# Antibody replacements against the sigma-G inhibitor Gin

The target was Gin, the inhibitor of sigma-G from Bacillota: MNIMCVSCCKENLSKDEIGVNKKLLGESVLEYYCINCLAEYLEVSVEDLEDKIEEFKEQGCTLFD

The starting antibody Fv, numbered sequentially along each chain, was: VH: QVQLVQSGAEVKKPGSSVKVSCKASGGTSRVLLSSWVRQAPGQGLEWMGWIMPHNGKTNYAQKFQGRVIITADESSNTAYMELNSLKSEDTAVYYCAKLLMTTITDDDDVTQEYSTIWGQGTMVTVSS VL: DIVLTQTPLSLPVSLGDQASISCRSSQSLLDDDGNTYLHWYLQKPGQSPKLLIYKVSNLDSGVPDRFSGSGSGTDFTLKISRVEAEDLGVYFCSQWEAQGPETFGAGTKLELK

Modelled complex:
């Protein structure tokens, strides 16, 4: 399924992008930001989000690849 | 179902400006992008530009750069196209088209469906 | 800039005929994500354009299965297996992806002989 960034319309968001939206914005969110737009929205760097994704994967979270 | 309603026809003099509105109503769909396309009588489709309402980013066709201003009000699902310094060759039907996202929830499953719909068109006539 | 060239510009048919419309792009429309963002619209007389086919071969909701799209890279085709009166009008190919500019072909008028 094609999931688009609600802010910039980037298509085909990855499972990791969708997963980090759910972990940081709420698991029931219905709209998703690509990693760049999420970083801007949360006022963090893309690298910070990538680090968080890795942290969640290490915890065994199934929302990620 | 979502419908796009554009503002009414306009008659303008050369050198003036026109601002056409396009509102999405009738549903819970999110407007991701609003695009403007015009069609001169008997001619094909000519893309003018688009706006992403959430972040305000625009992209204008080179031909219209400097004369077109596209804006959007995300809260009202309304986009606007303003064309300045009108000439007789700007006589055309102006269409808006919107990329919509509809969220579908079914037993805790969330899916996103995307569709593109067009407004009815707004005739703008530029004459002395 | 991408240029889309449609052929033919006019396609006279009888009802029940098979119809085929070509669209050629000046450069490949294959995106890095593996999708090809080539679309087809029909504009019936007095109406706004309506999407028929998106991303080469996907029928929009409610479009009859007598319509099909095919192609790759720079060469694309729309086919109608059996033309009906409601299919008459002007067909446009278009290229666009959400973050880029849009381009339209000049159109192909499907009309009765």
């Amino acid at each position: 399924m094609n999931i688009m960034c609600v802010s910039c319309c980037k298509e085909n968001l990855s499972k990791d992008e969708i997963g980090v939206n759910k972990k940081l914005l709420g698991e029931s969110v219905l709209e998703y930001y690509c990693i760049n737009c999420l970083a801007e929205y949360l006022e963090v760097s893309v690298e910070d989000l990538e680090d968080k994704i890795e942290e969640f994967k290490e915890q065994g979270c199934t929302l990620f690849d | 179902q979502v419908q796009l309603v554009q503002s009414g026809a306009e008659v303008k003099k050369p050198g003036s400006s026109v601002k056409v509105s396009c509102k999405a109503s009738g549903g819970t769909s999110r407007v991701l992008l609003s695009s403007w396309v015009r069609q001169a009588p008997g001619q094909g489709l000519e893309w003018m530009g688009w706006i992403m309402p959430h972040n305000g980013k625009t992209n204008y066709a080179q031909k219209f750069q400097g004369r077109v201003i596209i804006t959007a009000d995300e809260s009202s699902n309304t986009a606007y196209m303003e064309l300045n310094s009108l000439k007789s060759e700007d006589t055309a039907v102006y269409y808006c088209a919107k990329l919509l996202m509809t969220t579908i929830t079914d037993d805790d499953d969330v899916t996103q469906e995307y569709s593109t719909i067009w407004g009815q068109g707004t005739m703008v006539t530029v004459s002395s | 800039d991408i240029v889309l060239t449609q052929t033919p510009l006019s396609l006279p048919v009888s009802l029940g005929d098979q119809a085929s419309i070509s669209c050629r792009s000046s450069q490949s429309l294959l995106d890095d994500d593996g999708n090809t963002y080539l679309h087809w619209y029909l504009q019936k007389p007095g109406q706004s354009p309506k999407l028929l086919i998106y991303k080469v071969s996907n029928l929009d909701s409610g479009v009859p299965d007598r319509f099909s799209g095919s192609g790759s890279g720079t060469d694309f085709t729309l086919k109608i297996s059996r033309v009906e009166a409601e299919d008459l009008g002007v067909y446009f190919c278009s290229q666009w992806e959400a973050q880029g500019p849009e381009t339209f072909g000049a159109g192909t008028k499907l009309e009765l002989k």

All structures and changes in binding described here were computational predictions, and none was checked by experiment.

## Valine in place of heavy-chain Tyr114

Valine in place of heavy-chain Tyr114 was predicted to destabilize the complex. In CDR-H3 of the parent sequence, the tyrosine lay against target Met4 and hydrogen-bonded to its backbone. Valine is much shorter and has no hydroxyl, so it probably could do neither job well. The mutant could not be placed reliably on the target, leaving its contacts unknown, and tyrosine stayed.

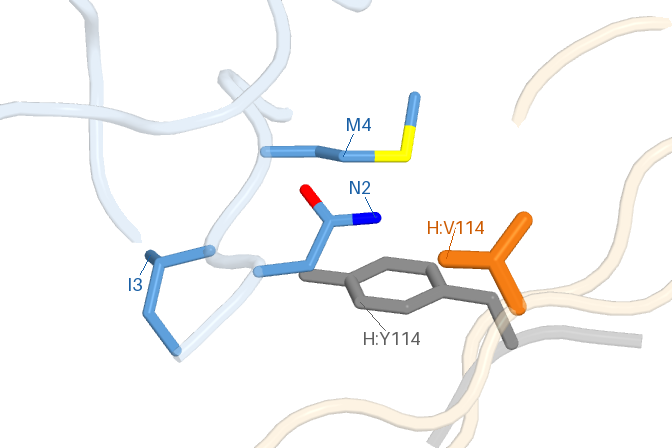
Valine in place of heavy-chain Tyr114 near target Asn2, Ile3 and Met4, with the old side chain gray, the new one orange and the target's residues blue. Dashes in these pictures mark polar contacts in a single prediction; the text follows the consensus of the predictions, so the two can differ.

## Asparagine in place of heavy-chain His54, glutamate in place of heavy-chain Met101

Asparagine in place of heavy-chain His54, together with glutamate in place of heavy-chain Met101, gave a large predicted loss. The histidine, in CDR-H2, had rested against target Ser7 and Tyr33, and the methionine, in CDR-H3, against target Glu31. No dependable binding mode emerged. Glutamate may have been repelled by Glu31, and asparagine offers less surface than a histidine ring, but the effects could not be separated. Neither replacement was kept.

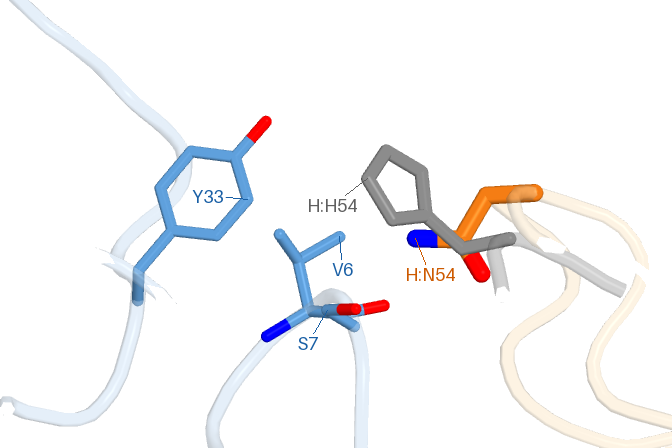
Asparagine in place of heavy-chain His54, overlaid on the parent's pose, with target Val6, Ser7 and Tyr33.

## Leucine in place of heavy-chain Tyr114 and of light-chain Asp33

The mutant with leucine in place of both heavy-chain Tyr114 and light-chain Asp33 was predicted to bind worse. The aspartate, in CDR-L1, had only grazed target Asn12, whereas the tyrosine had engaged target Met4. The mutant's arrangement on the target was uncertain. Like valine, leucine lacks a ring and a hydroxyl, which suggested that hydrophobicity alone was insufficient at position 114, although the light-chain change may have contributed. The parent sequence was retained.

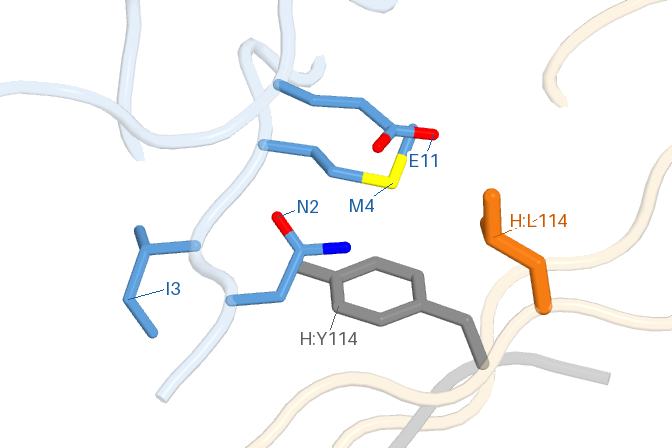
Leucine in place of heavy-chain Tyr114, with target Asn2, Ile3, Met4 and Glu11.

## Tryptophan in place of heavy-chain Leu32

With tryptophan in place of heavy-chain Leu32, predicted affinity decreased sharply. This CDR-H1 leucine had nestled against target Val6 and Cys9, a largely nonpolar surface suited to an aliphatic side chain. The mutant gave no trustworthy structure of the complex, but a plausible reading was that the broad, rigid indole did not fit where leucine had. Leucine remained.

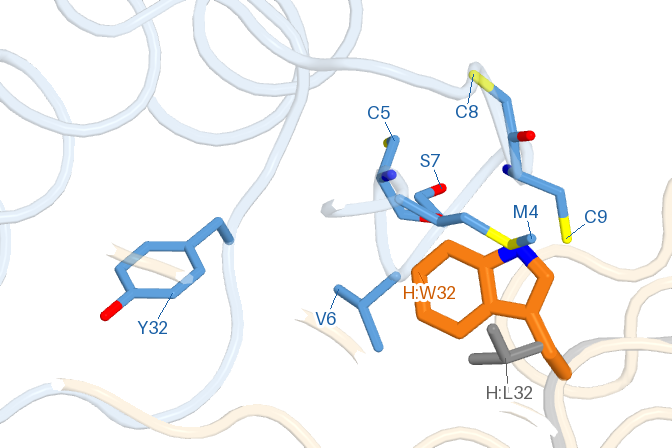
Tryptophan in place of heavy-chain Leu32, superimposed on the parent's pose, with target Met4 through Cys9 and Tyr32.

## Tryptophan in place of heavy-chain His54

Tryptophan in place of heavy-chain His54 was expected to reduce affinity. Histidine had presented a compact, polar ring to target Ser7 and Tyr33. Tryptophan is wider and more hydrophobic, and may have suited these hydroxyl-bearing neighbors poorly. Its actual contacts could not be established with confidence, and the replacement was dropped.

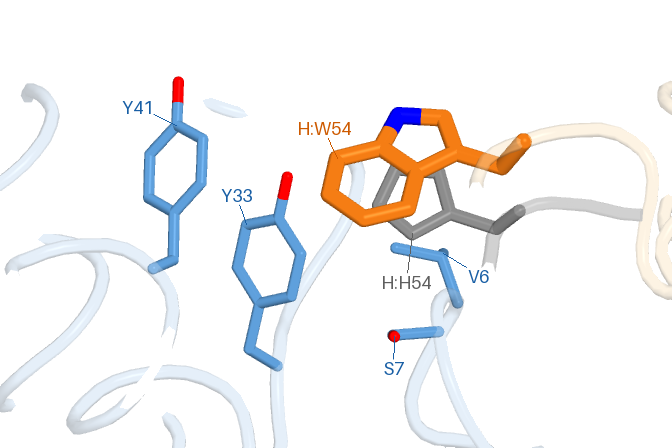
Tryptophan in place of heavy-chain His54, with target Val6, Ser7, Tyr33 and Tyr41.

## Asparagine in place of heavy-chain Leu32, isoleucine in place of heavy-chain Leu33

Asparagine in place of heavy-chain Leu32 and isoleucine in place of heavy-chain Leu33 were together predicted to destabilize the complex severely. Leu32 had covered target Val6 and Cys9, while Leu33 had only brushed Cys9. No clear docking arrangement was found. Burying a polar amide against nonpolar side chains is usually costly, so position 32 seemed to need both leucine's size and its hydrophobicity, though the isoleucine could have shared the blame. Both leucines stayed.

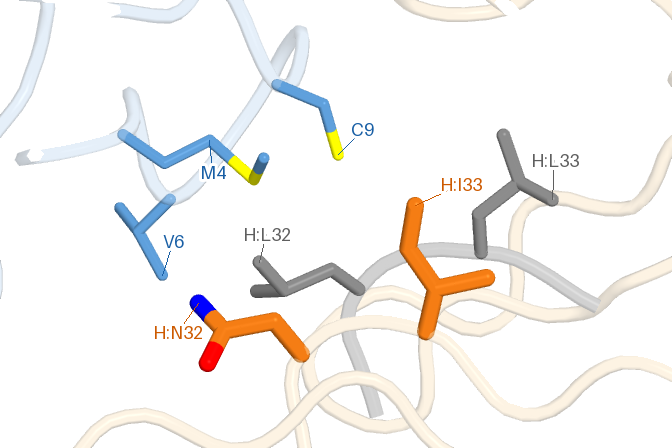
Asparagine and isoleucine in place of heavy-chain Leu32 and Leu33, with target Met4, Val6 and Cys9.

## Glutamine in place of heavy-chain Arg30, isoleucine in place of heavy-chain Asn55

A predicted loss followed from glutamine in place of heavy-chain Arg30 combined with isoleucine in place of heavy-chain Asn55. The CDR-H1 arginine had formed a salt bridge with target Glu31, and the CDR-H2 asparagine a hydrogen bond to the backbone of target Ser7. Glutamine has no charge, and isoleucine's side chain cannot hydrogen-bond. With the mutant's position on the target unresolved, either change might have been responsible, and neither was carried forward.

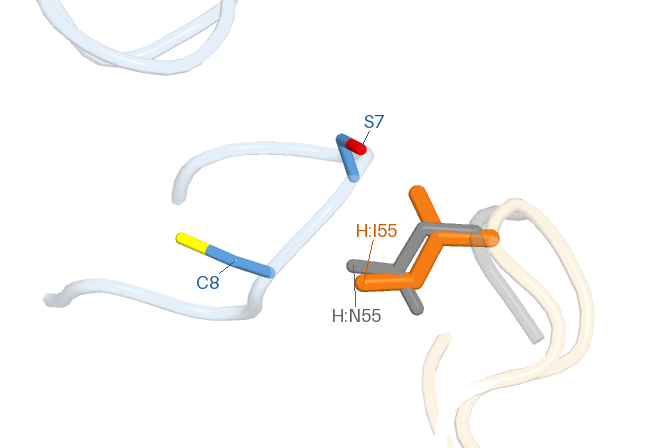
Isoleucine in place of heavy-chain Asn55, with target Ser7 and Cys8.

## Threonine in place of heavy-chain Arg30, serine in place of heavy-chain Val110

Threonine in place of heavy-chain Arg30, paired with serine in place of heavy-chain Val110, was expected to enhance affinity. Threonine exchanged the salt bridge with target Glu31 for a hydrogen bond to the same residue. In CDR-H3, serine made only glancing contact with target Leu30, which valine had leaned on. These contacts did not explain the gain, and neither replacement could be credited alone, but a positive charge at position 30 appeared dispensable. This mutant became the parent sequence.

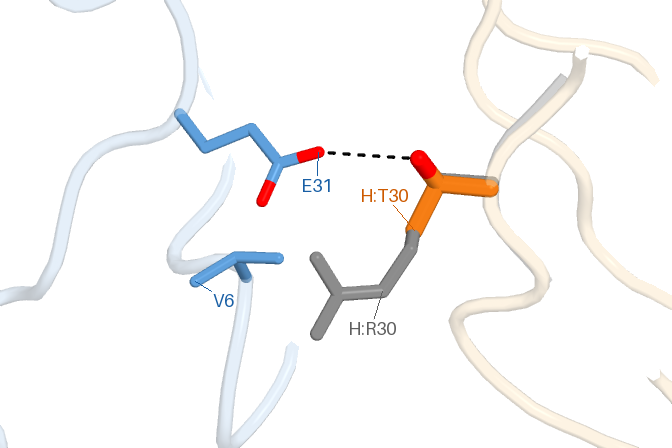
Threonine in place of heavy-chain Arg30, with target Val6 and Glu31.

## Proline in place of light-chain Ala98

Predicted affinity increased with proline in place of light-chain Ala98. This CDR-L3 alanine had touched target Cys9; proline kept that contact and also reached target Glu11. Its ring adds nonpolar surface and restricts the backbone, so it may have filled the space better or steadied the loop beside light-chain Gln99, which hydrogen-bonded to the backbone of target Cys8. Proline joined the parent sequence.

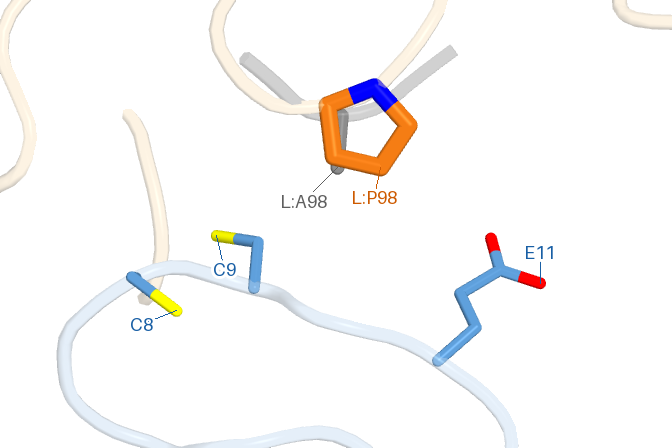
Proline in place of light-chain Ala98, with target Cys8, Cys9 and Glu11.

## Valine in place of heavy-chain Thr105

Valine in place of heavy-chain Thr105 left predicted affinity essentially unchanged. The CDR-H3 threonine had only skimmed target Leu30, and valine made no consistent contact with the target. Swapping a hydroxyl for a methyl group presumably mattered little at the fringe of the interface. Threonine was retained.

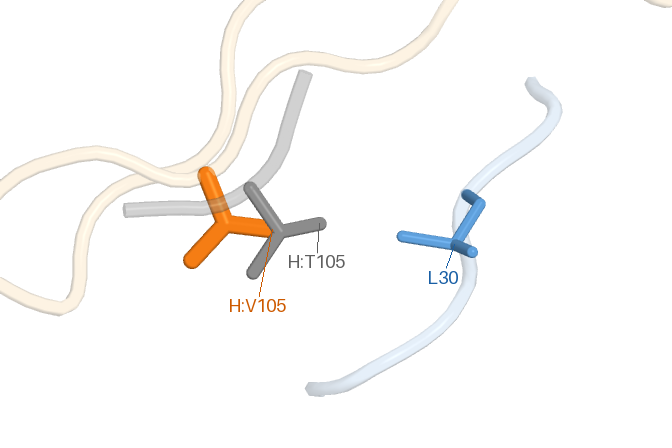
Valine in place of heavy-chain Thr105, with target Leu30.

## Serine in place of heavy-chain Met52, tyrosine in place of heavy-chain Asn55

The mutant carrying serine in place of heavy-chain Met52 and tyrosine in place of heavy-chain Asn55 was predicted to bind far worse. In CDR-H2, methionine had lain across target Cys8 and Cys9, while asparagine bonded to the backbone of target Ser7. The complex could not be modelled convincingly. Serine was probably too small to cover the cysteines, and tyrosine poorly shaped to reproduce the hydrogen bond, but their shares of the loss were unknown. Both were discarded.

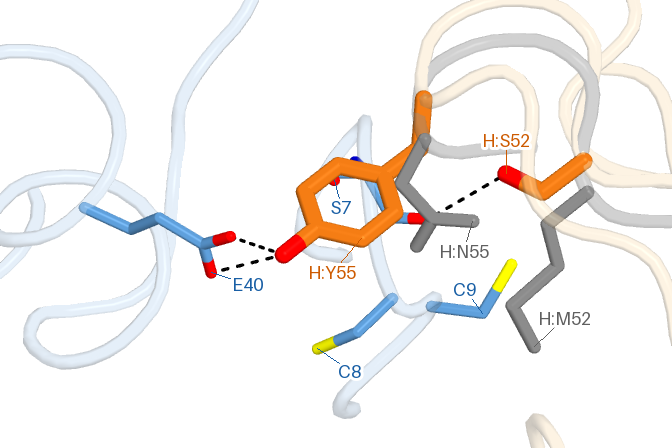
Serine and tyrosine in place of heavy-chain Met52 and Asn55, with target Ser7, Cys8, Cys9 and Glu40.

## Threonine in place of heavy-chain Asn55

Threonine in place of heavy-chain Asn55 produced a predicted loss. The hydrogen bond to the backbone of target Ser7 disappeared, leaving only a faint contact. Light-chain Gln99 also lost its hydrogen bond to the backbone of target Cys8 and instead simply rested against that residue. Threonine is polar, but its hydroxyl sits closer to the main chain than asparagine's amide. Along with the isoleucine and tyrosine mutants, this suggested that the site needed asparagine's particular reach and geometry. The parent sequence was unchanged.

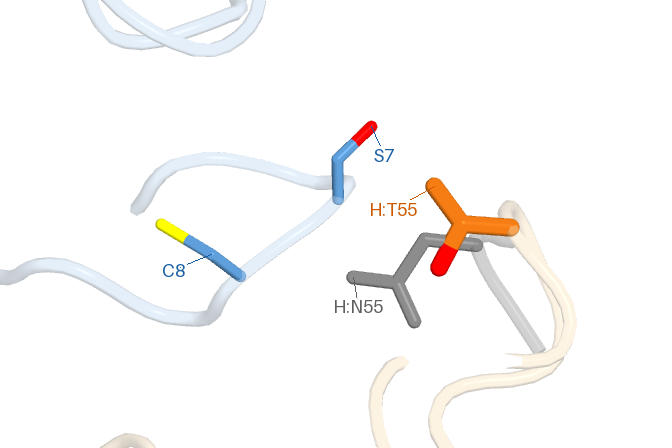
Threonine in place of heavy-chain Asn55, with target Ser7 and Cys8.

## Lysine in place of heavy-chain Thr30

Lysine in place of heavy-chain Thr30 was predicted to bind about as well as the parent sequence. Where threonine had hydrogen-bonded to target Glu31, lysine restored a salt bridge and lay along both Glu31 and target Val6. The cost of desolvating and immobilizing a long, charged side chain may have offset the extra contact. Again, a charge here seemed optional, and threonine stayed.

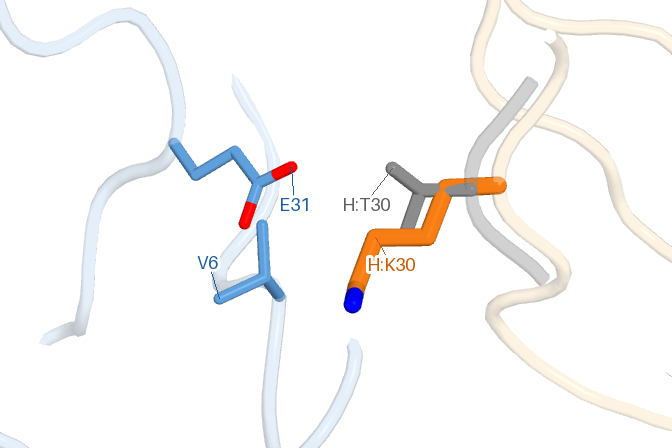
Lysine in place of heavy-chain Thr30, with target Val6 and Glu31.

## Leucine in place of heavy-chain Ser110, aspartate in place of heavy-chain Gln112

Leucine in place of heavy-chain Ser110, with aspartate in place of heavy-chain Gln112, was expected to reduce affinity. Leucine regained close contact with target Leu30, and heavy-chain Thr111 newly met target Met1. Aspartate still touched target Ile3 but lost glutamine's hydrogen bond to the Leu30 backbone; it is shorter and normally cannot donate such a bond. That loss may have outweighed the added packing, although neither replacement was tested alone. Neither was adopted.

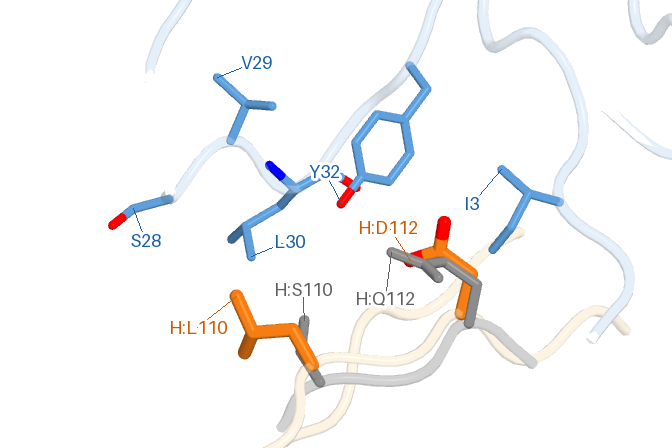
Leucine and aspartate in place of heavy-chain Ser110 and Gln112, with target Ile3, Ser28, Val29, Leu30 and Tyr32.

## Arginine in place of heavy-chain His54

Arginine in place of heavy-chain His54 was predicted to stabilize the complex. In the parent sequence, histidine by now contacted target Val6, Ser7 and Tyr33 and hydrogen-bonded to Tyr33. Arginine preserved that bond and the packing against Val6 and Ser7, and added a salt bridge with target Glu31. Heavy-chain Met101 also gained contact with Val6. A long, flexible, positive side chain could apparently serve both Tyr33 and Glu31, which neither asparagine nor tryptophan was equipped to do. Arginine entered the parent sequence.

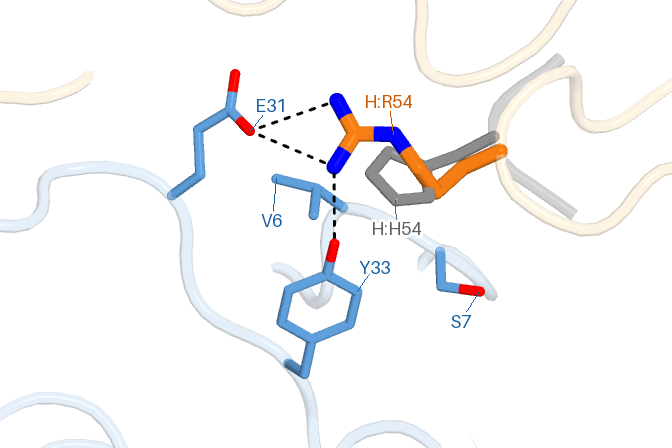
Arginine in place of heavy-chain His54, with target Val6, Ser7, Glu31 and Tyr33.

## Leucine in place of light-chain Lys55

Leucine in place of light-chain Lys55 caused a large predicted loss. This CDR-L2 lysine had formed a salt bridge with target Glu11. No reliable pose was obtained for the mutant, but leucine would presumably have left the carboxylate beside a hydrophobic group with no compensating charge. Lysine was kept.

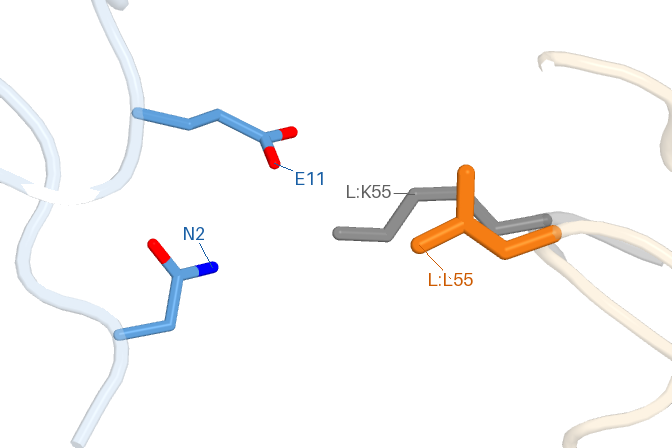
Leucine in place of light-chain Lys55, laid over the parent's pose, with target Asn2 and Glu11.

## The resulting design

The best design combined heavy-chain Thr30, Arg54 and Ser110 with light-chain Pro98. It was predicted to bind far better than the starting antibody, and its interface was modelled with confidence.

Its sequence was: VH: QVQLVQSGAEVKKPGSSVKVSCKASGGTSTVLLSSWVRQAPGQGLEWMGWIMPRNGKTNYAQKFQGRVIITADESSNTAYMELNSLKSEDTAVYYCAKLLMTTITDDDDSTQEYSTIWGQGTMVTVSS VL: DIVLTQTPLSLPVSLGDQASISCRSSQSLLDDDGNTYLHWYLQKPGQSPKLLIYKVSNLDSGVPDRFSGSGSGTDFTLKISRVEAEDLGVYFCSQWEPQGPETFGAGTKLELK

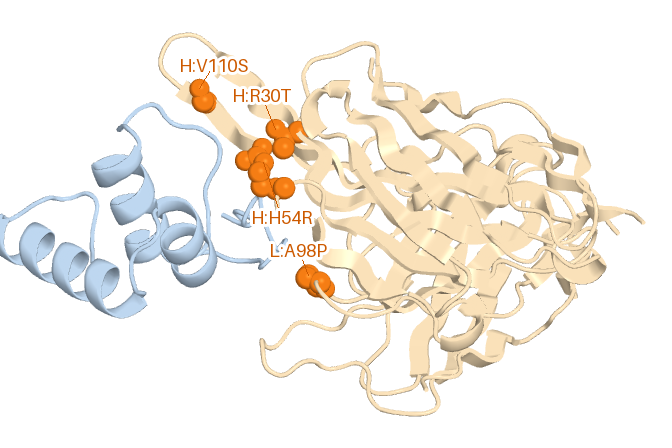
The whole final complex, with the target pale blue, the antibody pale orange and the side chains that differ from the start as orange spheres.

## What the predictions favored against Gin

The antibody engaged Gin's loops from Ile3 to Glu11 and from Leu30 to Tyr33. Over the nonpolar parts, the predictions favored well-fitted hydrophobic side chains: heavy-chain Leu32 against target Met4 and Val6, and heavy-chain Met52 and light-chain Pro98 at the target's Cys8–Cys9 pair. Heavy-chain Leu99, Met101 and Thr103 added contacts with target Met4, Val6 and Leu30, respectively.

Gin's exposed backbone appeared to need precisely placed hydrogen-bonding partners. Heavy-chain Tyr114, Asn55 and Gln112 served target Met4, Ser7 and Leu30, and light-chain Gln99 served target Cys8. Positive charge was favored at light-chain position 55, facing target Glu11, and at heavy-chain position 54, facing target Glu31. At heavy-chain position 30, neutral threonine did as well as lysine.

The predictions argued against tryptophan at heavy-chain positions 32 and 54, aliphatic residues in place of heavy-chain Tyr114, and the tested substitutes for heavy-chain Asn55 and light-chain Lys55. Less certainly, since the evidence came from paired replacements, they disfavored small polar residues at heavy-chain positions 32 and 52, and acidic ones at heavy-chain positions 101 and 112.